# Minibinder designs against a PPM-type phosphatase domain

The target is a PPM-type phosphatase domain-containing protein from unclassified Acidobacteriota.

Target sequence: MTAVAGDFYDFVQIDDKHLGILMADVSGHGLPSALIASMLQVALTAQVAHASEPAKVLSGLNRALCGKFTQNFVTAAYVYVDLEKSLMRYAGAGHPPVMQFRPSTGKTNKVLENGLILGMFDEATYEAIECPLEPGDRHVLYTDGILEAASPAAEMYGEDRFMHFMENNDALNAEQFADAFLDDIAKWSGQSAGQGQQDDITLLLFDFKRS

Starting binder sequence: RRRRRSRVVIQLYEDDDGSAPEIIIREEDDGGRYEYDFNGDDVTVTYYDRDDDRRRRRRRRRRR

Modelled complex:
Amino acid sequence: MTAVAGDFYDFVQIDDKHLGILMADVSGHGLPSALIASMLQVALTAQVAHASEPAKVLSGLNRALCGKFTQNFVTAAYVYVDLEKSLMRYAGAGHPPVMQFRPSTGKTNKVLENGLILGMFDEATYEAIECPLEPGDRHVLYTDGILEAASPAAEMYGEDRFMHFMENNDALNAEQFADAFLDDIAKWSGQSAGQGQQDDITLLLFDFKRS
Amino acid sequence: RRRRRSRVVIQLYEDDDGSAPEIIIREEDDGGRYEYDFNGDDVTVTYYDRDDDRRRRRRRRRRR
């Protein structure tokens, strides 16, 4: 499953207990973003044997993209979720952090381990971190358009507002949360009927053992 | 210029009786809404027409 528009996400379903998630953002003036997204889709399929190892997935994607463009910027985050062990693994290539809200603490944490953007450097290396999952944990992957949404006074939405929104809206189910969050960003940027934020927004939530 | 929004909701469950964990993915973009229900080796895909969310088409596909 893929979506195309400069923002790109895809899934690697290893089985009903294991899931790999890729989020990527393609920008710049080189090749059309749809072409690079197609390259990522194909390259991700080639990484299925390494789907539980985010650092290897990103290394494979980096190698697949090297030499294919010079004026594009490709960021990515890859998350592996293991439902049997209740853990996740994360690696990033210049992408914003995953936001994790944990009900047991009432706090939102940033999950981040970044290497270099994809496709620019043959020698780029990636590292992964592993985090436990607790029932109720809510994670959000997203593209930069959210943090960079500017108010009429040119103030960006930013990480602090994002994290506070998650802490203040824990009671919403995932679909209600996603809608309310997109509304909050729209209100922040001054979007009302007929007024638009120009950037594409991709928002991916995954809730661990929530009702 | 038309804005493009995509939202994806993934819910990760484990049945009370200890059966295999269940993964539900709901995807919505300009083209409509898709729901993917994973249960063991089966995948059930539900598609909601973008013009009428009350109507849906349901297709069952086996994985592999």

All structures and effects on binding are computed predictions, not measurements.

## Design 1

Binder tyrosine 13 to isoleucine alters the first strand of the starting design, which has no reliable pose or assignable contacts. The predicted effect on binding is probably negligible. The pose stays uncertain, and the starting design remains the baseline, the best so far.

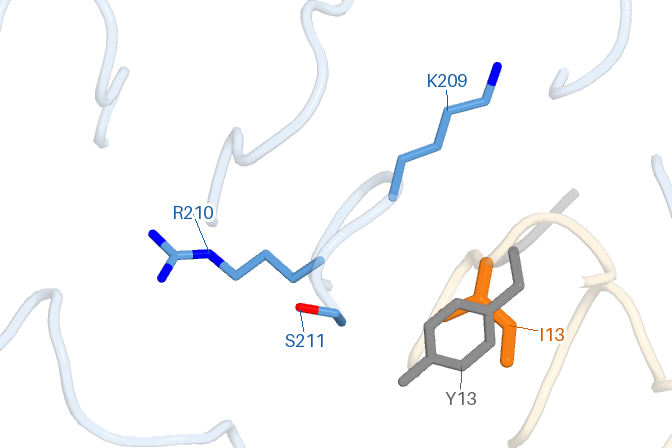
Tyrosine 13 to isoleucine near target Lys209, Arg210 and Ser211, with the old side chain gray, the new one orange and target residues blue. In every panel, a dashed line is a polar contact in that particular model; the discussion ignores those that don't recur across predictions.

## Design 2

Binder glutamine 11 to aspartate changes another first-strand residue without assignable contacts. It makes the modelled binder far stickier and sets a new baseline. Asp11 forms a salt bridge with target Lys209, which may anchor the strand despite the like charge of nearby target Asp207.

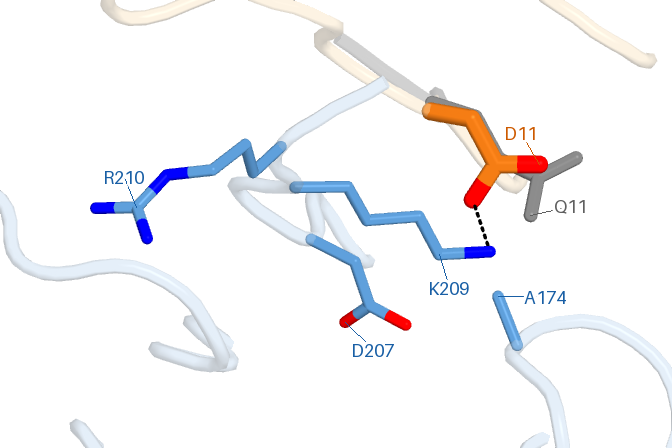
Glutamine 11 to aspartate, with target Asp207 and Lys209.

## Design 3

Binder arginine 5 to isoleucine accompanies glutamate 14 to valine. Arg5 contacts target Leu182; Glu14 contacts target Phe208 and the Lys209 backbone. Introducing both improves predicted binding, and both carry forward.

Ile5 keeps its contact, while Val14 adds packing against target Leu83 and backbone hydrogen bonds to Ser211. Branched, nonpolar side chains plausibly suit these hydrophobic neighbors and favor strand formation, but neither change is isolated.

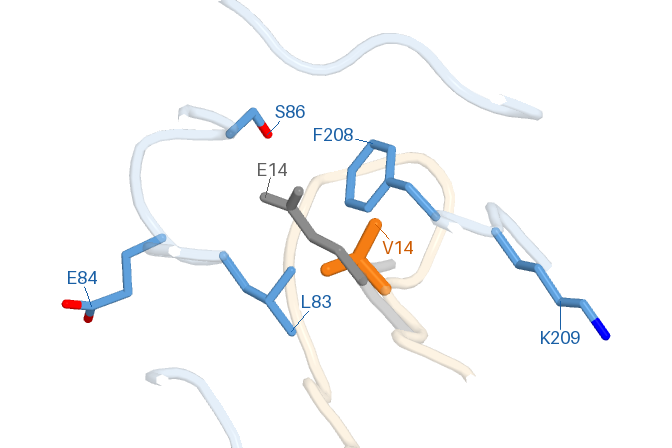
Glutamate 14 to valine, with target Leu83, Phe208 and Lys209.

## Design 4

Binder arginine 26 to asparagine and arginine 63 to aspartate replace, respectively, a salt bridge partner of target Glu175 and a loop residue touching target Asp15. Modelled affinity probably does not shift, and the baseline stands. Neither replacement keeps a steady contact, suggesting that both interactions are dispensable.

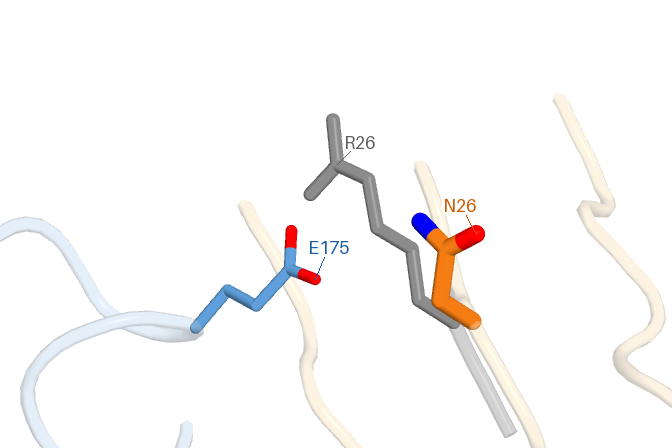
Arginine 26 to asparagine, with target Glu175.

## Design 5

Binder arginine 4 to alanine shortens a residue that touches target Asp200 and hydrogen-bonds through its backbone to Asp200 and Ile201. The change appears neutral for predicted binding and is not retained. All these contacts survive, so the backbone probably does the work here.

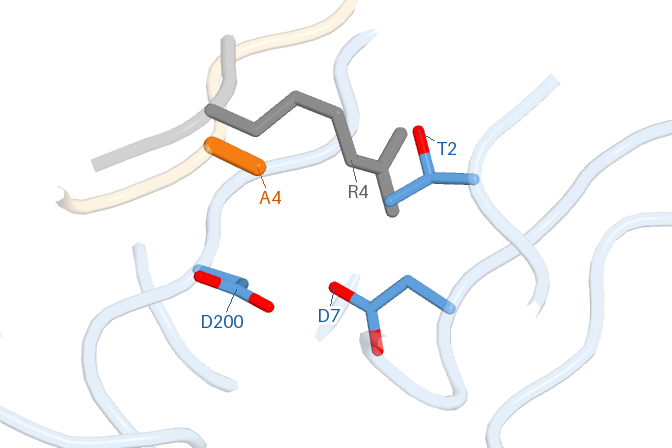
Arginine 4 to alanine, with target Asp200.

## Design 6

Binder arginine 1 to asparagine, aspartate 16 to serine and arginine 63 to serine alter loop residues contacting target Gln198, Arg210 and Asp15, respectively. Afterward, computed binding is essentially unaltered, as is the baseline. Ser16 only grazes target Arg210 and Ser211, and the other two lose steady contact, suggesting peripheral roles.

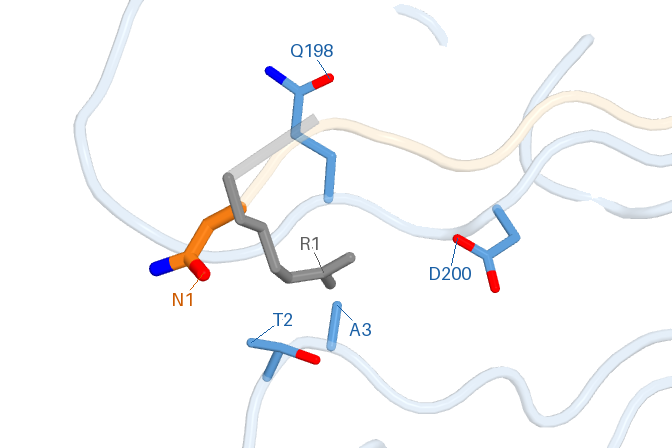
Arginine 1 to asparagine, with target Gln198 and Asp200.

## Design 7

Binder valine 9 to threonine alters a residue resting against target Ala174, Glu175 and Leu205. The predicted result is a probable tie, leaving the baseline in place. Threonine keeps all three contacts, presumably because its shape resembles valine's.

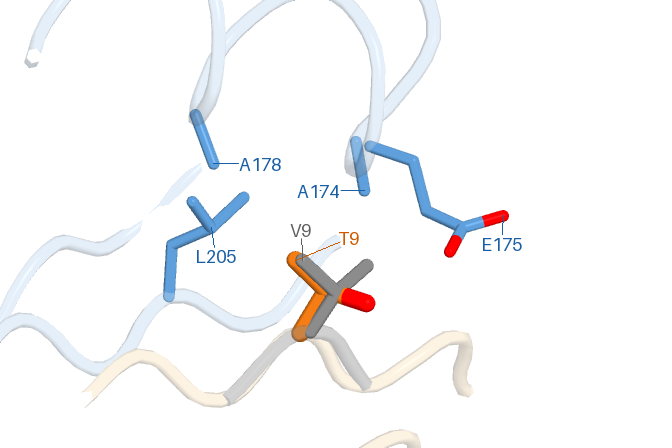
Valine 9 to threonine, with target Ala174, Glu175 and Leu205.

## Design 8

Binder tyrosine 13 to arginine replaces a ring lying against target Lys209. The modelled binder is about as sticky as before, and the baseline holds. Arg13 scarcely reaches that lysine. Binder Asp11 loses its salt bridge while binder Asp16 gains one with target Arg210, possibly compensating.

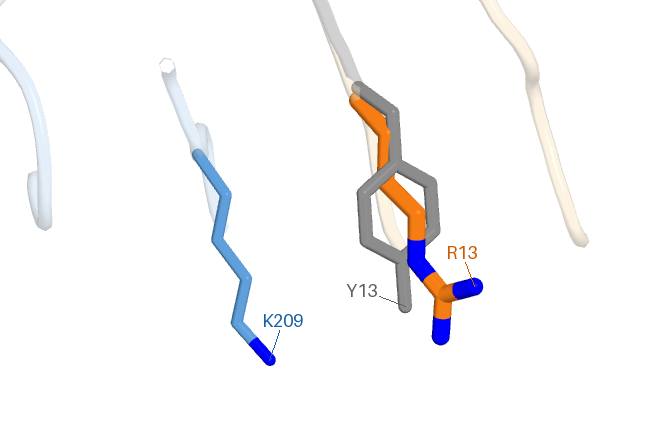
Tyrosine 13 to arginine, with target Lys209.

## Design 9

Binder arginine 4 to phenylalanine is paired with glutamate 22 to aspartate, in the second strand. Arg4 contacts target Asp200 and Ile201; Glu22 shares a backbone hydrogen bond with target Asp16. Introducing the pair brings a decline in predicted binding, and it is discarded.

Phe4 keeps its backbone bonds and adds target Ala3. Asp22 gains a salt bridge to target Lys17 but loses its backbone bond and sits near the like-charged target Asp16. That may be the cost, although Phe4 cannot be excluded.

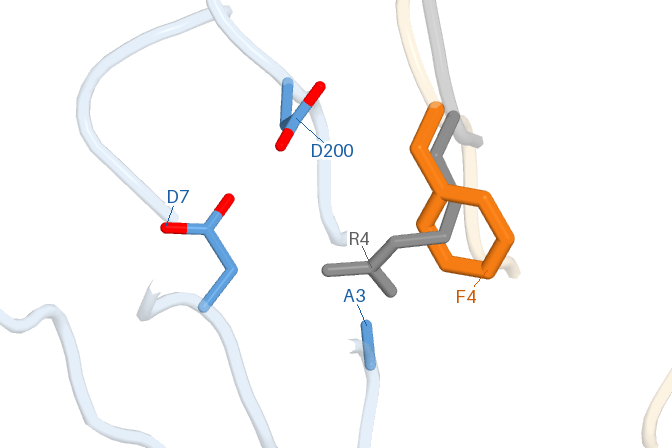
Arginine 4 to phenylalanine, with target Ala3 and Asp200.

## Design 10

Binder isoleucine 10 to tryptophan joins glutamate 22 to aspartate and phenylalanine 38 to leucine. Ile10 nestles among target Phe11, Leu19, Leu204 and Phe206; Glu22 bonds to target Asp16; Phe38 touches target Ile14 and Asp15. Modelled affinity probably falls sharply, and the set is dropped.

No reliable pose remains. Tryptophan may overfill the hydrophobic site, but the changes are not separated; Asp22 was compatible with a pose in design 9.

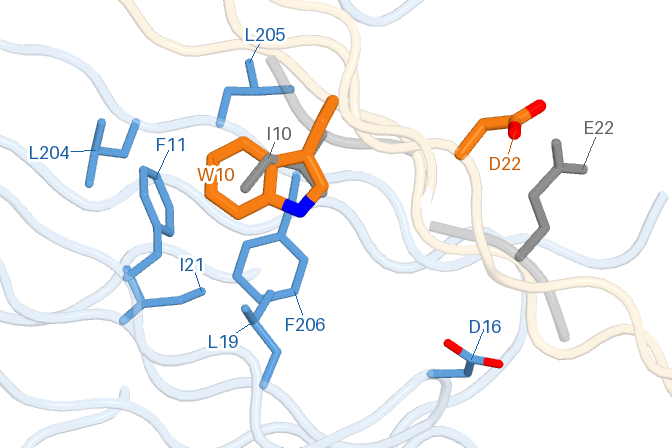
Isoleucine 10 to tryptophan and glutamate 22 to aspartate, with target Phe11, Asp16, Leu19, Leu204 and Phe206.

## Design 11

Binder isoleucine 23 to threonine alters a second-strand residue contacting target Asp16, Lys17, His18 and Leu83. This is a loss for predicted binding and is not kept. Thr23 only brushes target Leu83, and binder Ile10 and Leu12 each lose a contact. The smaller, polar side chain probably covers this patch poorly.

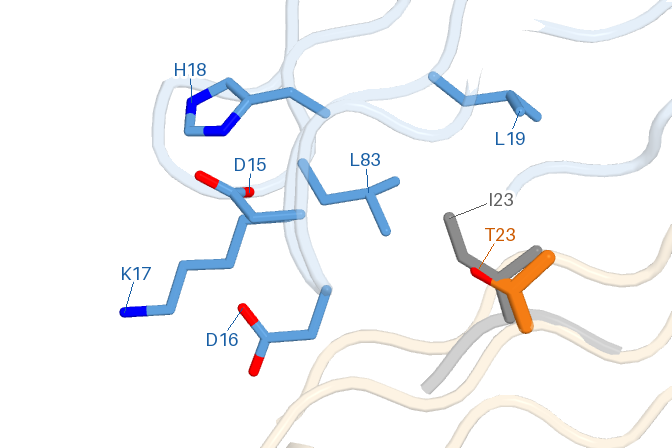
Isoleucine 23 to threonine, with target Asp16, Lys17, His18 and Leu83.

## Design 12

Binder valine 9 to threonine returns with aspartate 15 to isoleucine and aspartate 29 to asparagine. Val9 touches target Ala174, Glu175 and Leu205, Asp15 hydrogen-bonds to target Ser211, and Asp29 has no steady partner. Following these changes, computed binding is enhanced, and all three enter the baseline.

Thr9 keeps its contacts, Ile15 grazes target Ser211, and Asn29 hydrogen-bonds to target Tyr9. Binder Arg7 and Asp16 gain salt bridges to target Glu175 and Arg210, respectively. Since Thr9 alone was neutral, the aspartate replacements may matter more, though neither is isolated.

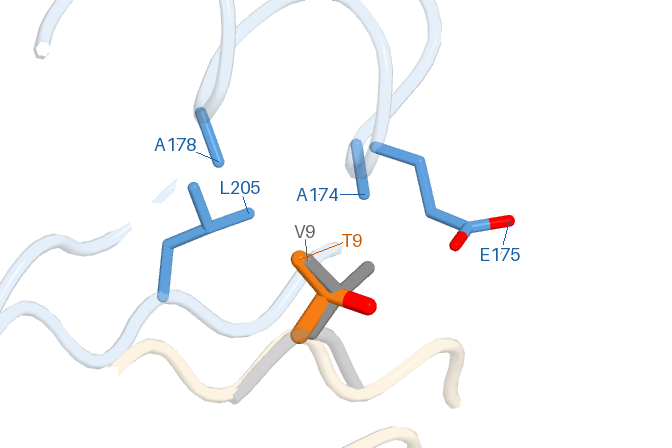
Valine 9 to threonine, with target Ala174, Glu175 and Leu205.

## Design 13

Binder tyrosine 36 to arginine and phenylalanine 38 to alanine remove two third-strand rings. Tyr36 skims target Met1, and Phe38 now has no steady contact. The prediction is a probable impairment, so the baseline stays.

Arg36 grazes target Phe11, and the Ala38 backbone bonds to target Gln13, while binder Arg7 loses its salt bridge to target Glu175. Direct contacts explain little; the rings may support the binder's own fold.

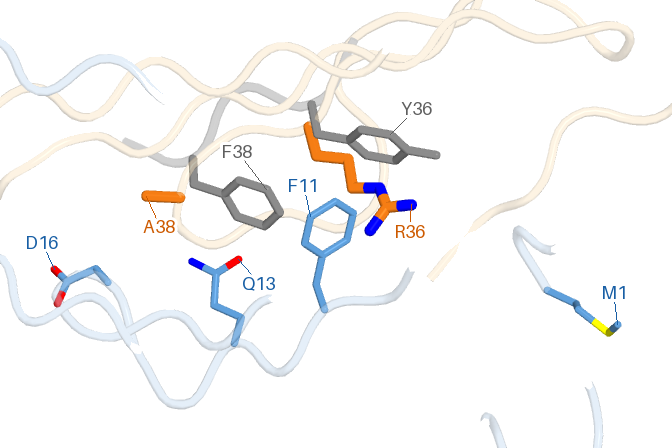
Tyrosine 36 to arginine and phenylalanine 38 to alanine, with target Met1, Phe11 and Gln13.

## Design 14

Binder arginine 4 to glutamine accompanies leucine 12 to alanine. Arg4 bonds to target Asp200 and Ile201, while Leu12 contacts target Leu83, Phe206 and Phe208. The modelled binder is neither appreciably more nor less sticky, and the baseline holds. Ala12 loses target Phe208, but both positions keep their backbone bonds, which may matter more than side-chain size.

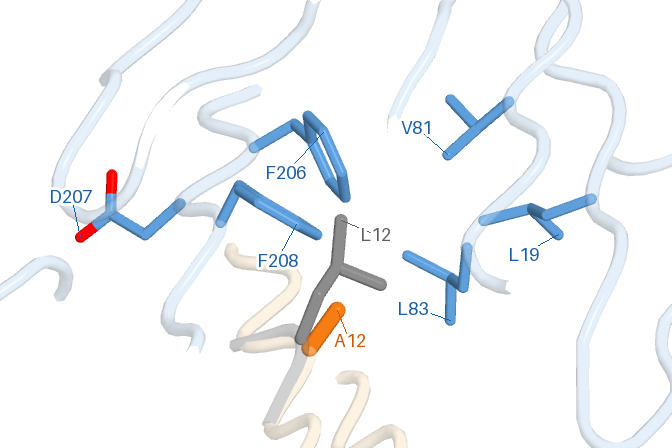
Leucine 12 to alanine, with target Leu83, Phe206 and Phe208.

## Design 15

Binder isoleucine 5 to arginine, serine 6 to isoleucine and threonine 9 to valine alter the first strand. Ile5 touches target Leu182; Ser6, target Ile201, Thr202 and Leu203; and Thr9, target Ala174, Glu175 and Leu205. Introducing all three weakens predicted binding, and none is kept.

These contacts persist and Ile6 adds target Tyr9, but binder Arg7 loses its contact with target Ala178 and its hydrogen bond to the Glu175 backbone. Added bulk at position 6 or restored charge at 5 may disturb the strand.

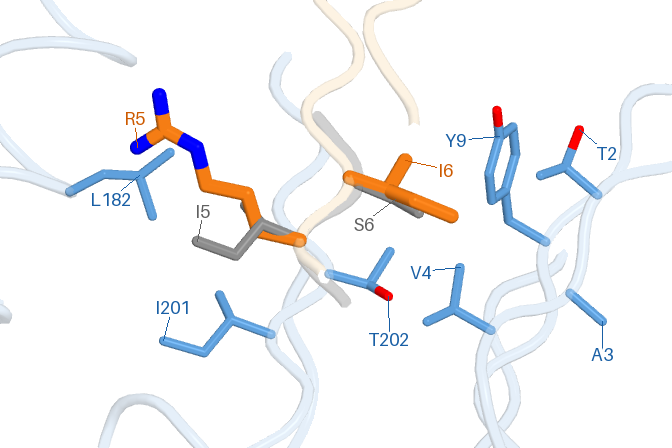
Isoleucine 5 to arginine and serine 6 to isoleucine, with target Tyr9, Leu182, Ile201 and Thr202.

## Design 16

Binder arginine 7 to tyrosine joins leucine 12 to aspartate and glutamate 27 to glutamine. Arg7 forms salt bridges with target Glu175 and Asp179, Leu12 contacts target Leu83, Phe206 and Phe208, and Glu27 hydrogen-bonds to target Tyr9. Modelled affinity probably drops steeply, and the set is discarded.

The pose becomes unreliable. Losing the salt bridges and placing a charge in a hydrophobic site are both plausible causes.

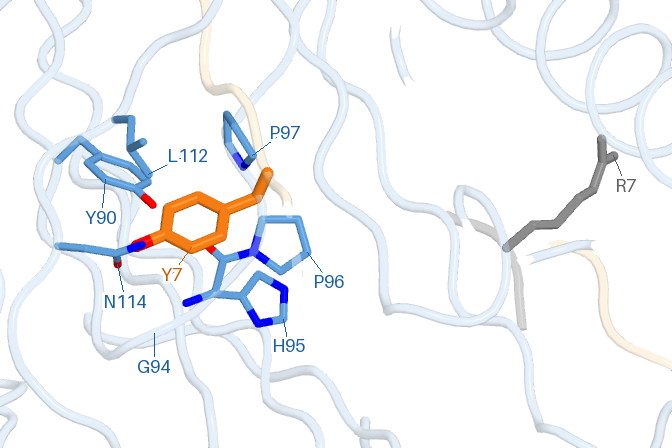
Arginine 7 to tyrosine, laid onto the baseline's pose, with target Tyr90, His95, Pro96 and Leu112.

## Design 17

Binder valine 8 to isoleucine enlarges a residue that touches target Tyr9 and Leu204 and pairs with the Leu203 and Leu205 backbone. The change makes little difference to predicted binding and is not retained. Ile8 keeps the same partners, suggesting room for either branched side chain.

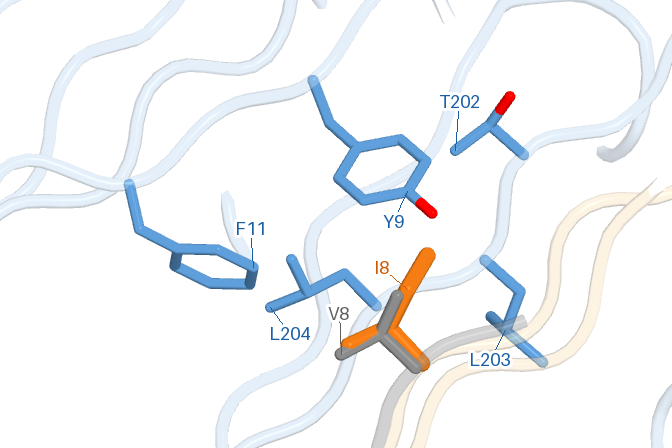
Valine 8 to isoleucine, with target Tyr9, Leu203 and Leu204.

## Design 18

Binder arginine 4 to glutamine accompanies glutamate 27 to threonine. Arg4 bonds to target Asp200 and Ile201, and Glu27 to target Tyr9. Afterward, computed binding is essentially unaltered, and the baseline stands. Gln4 keeps its contacts and Thr27 only brushes target Tyr9, so that hydrogen bond seems expendable.

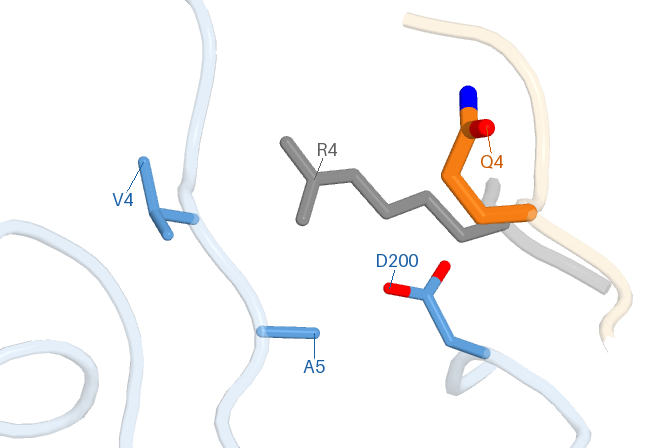
Arginine 4 to glutamine, with target Asp200.

## Overall best design and target preferences

Design 12 is the best, with a confidently modelled interface and far better predicted binding than the start. It carries binder Ile5, Thr9, Asp11, Val14, Ile15 and Asn29.

Final binder sequence: RRRRISRVTIDLYVIDDGSAPEIIIREENDGGRYEYDFNGDDVTVTYYDRDDDRRRRRRRRRRR

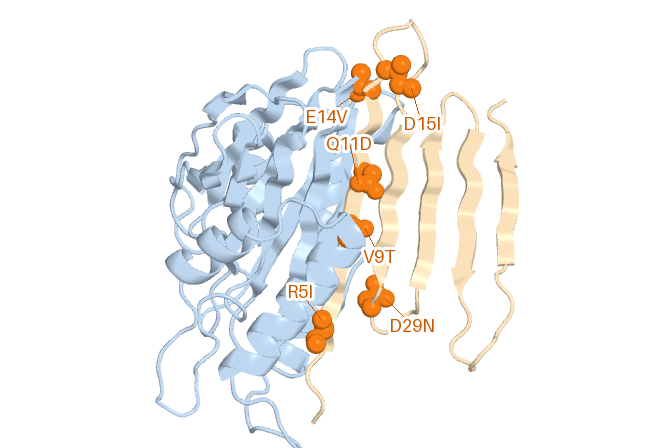
The final complex, with the target pale blue, the binder pale orange and side chains differing from the start as orange spheres.

The predictions favor a binder strand, residues 4 to 14, pairing its backbone with target Ile201 to Ser211. Aspartate at binder position 11, near target Lys209, gives the only isolated gain. Arginine at 7 appears suited to target Glu175 and Asp179.

Branched hydrophobic side chains suit binder positions 8 and 10, which face target Leu204 and its neighbors, and probably 5 and 14. Isoleucine at 23, against target Leu83, is preferred to threonine. Position 12 accepts leucine or alanine, 9 accepts valine or threonine, and 4 tolerates alanine or glutamine.

The predictions disfavor threonine at binder position 23. With less certainty, because the changes came in groups, they also discourage bulk at 6 and 10, negative charge at 12, aspartate at 22, and losing Arg7 or the rings at 36 and 38.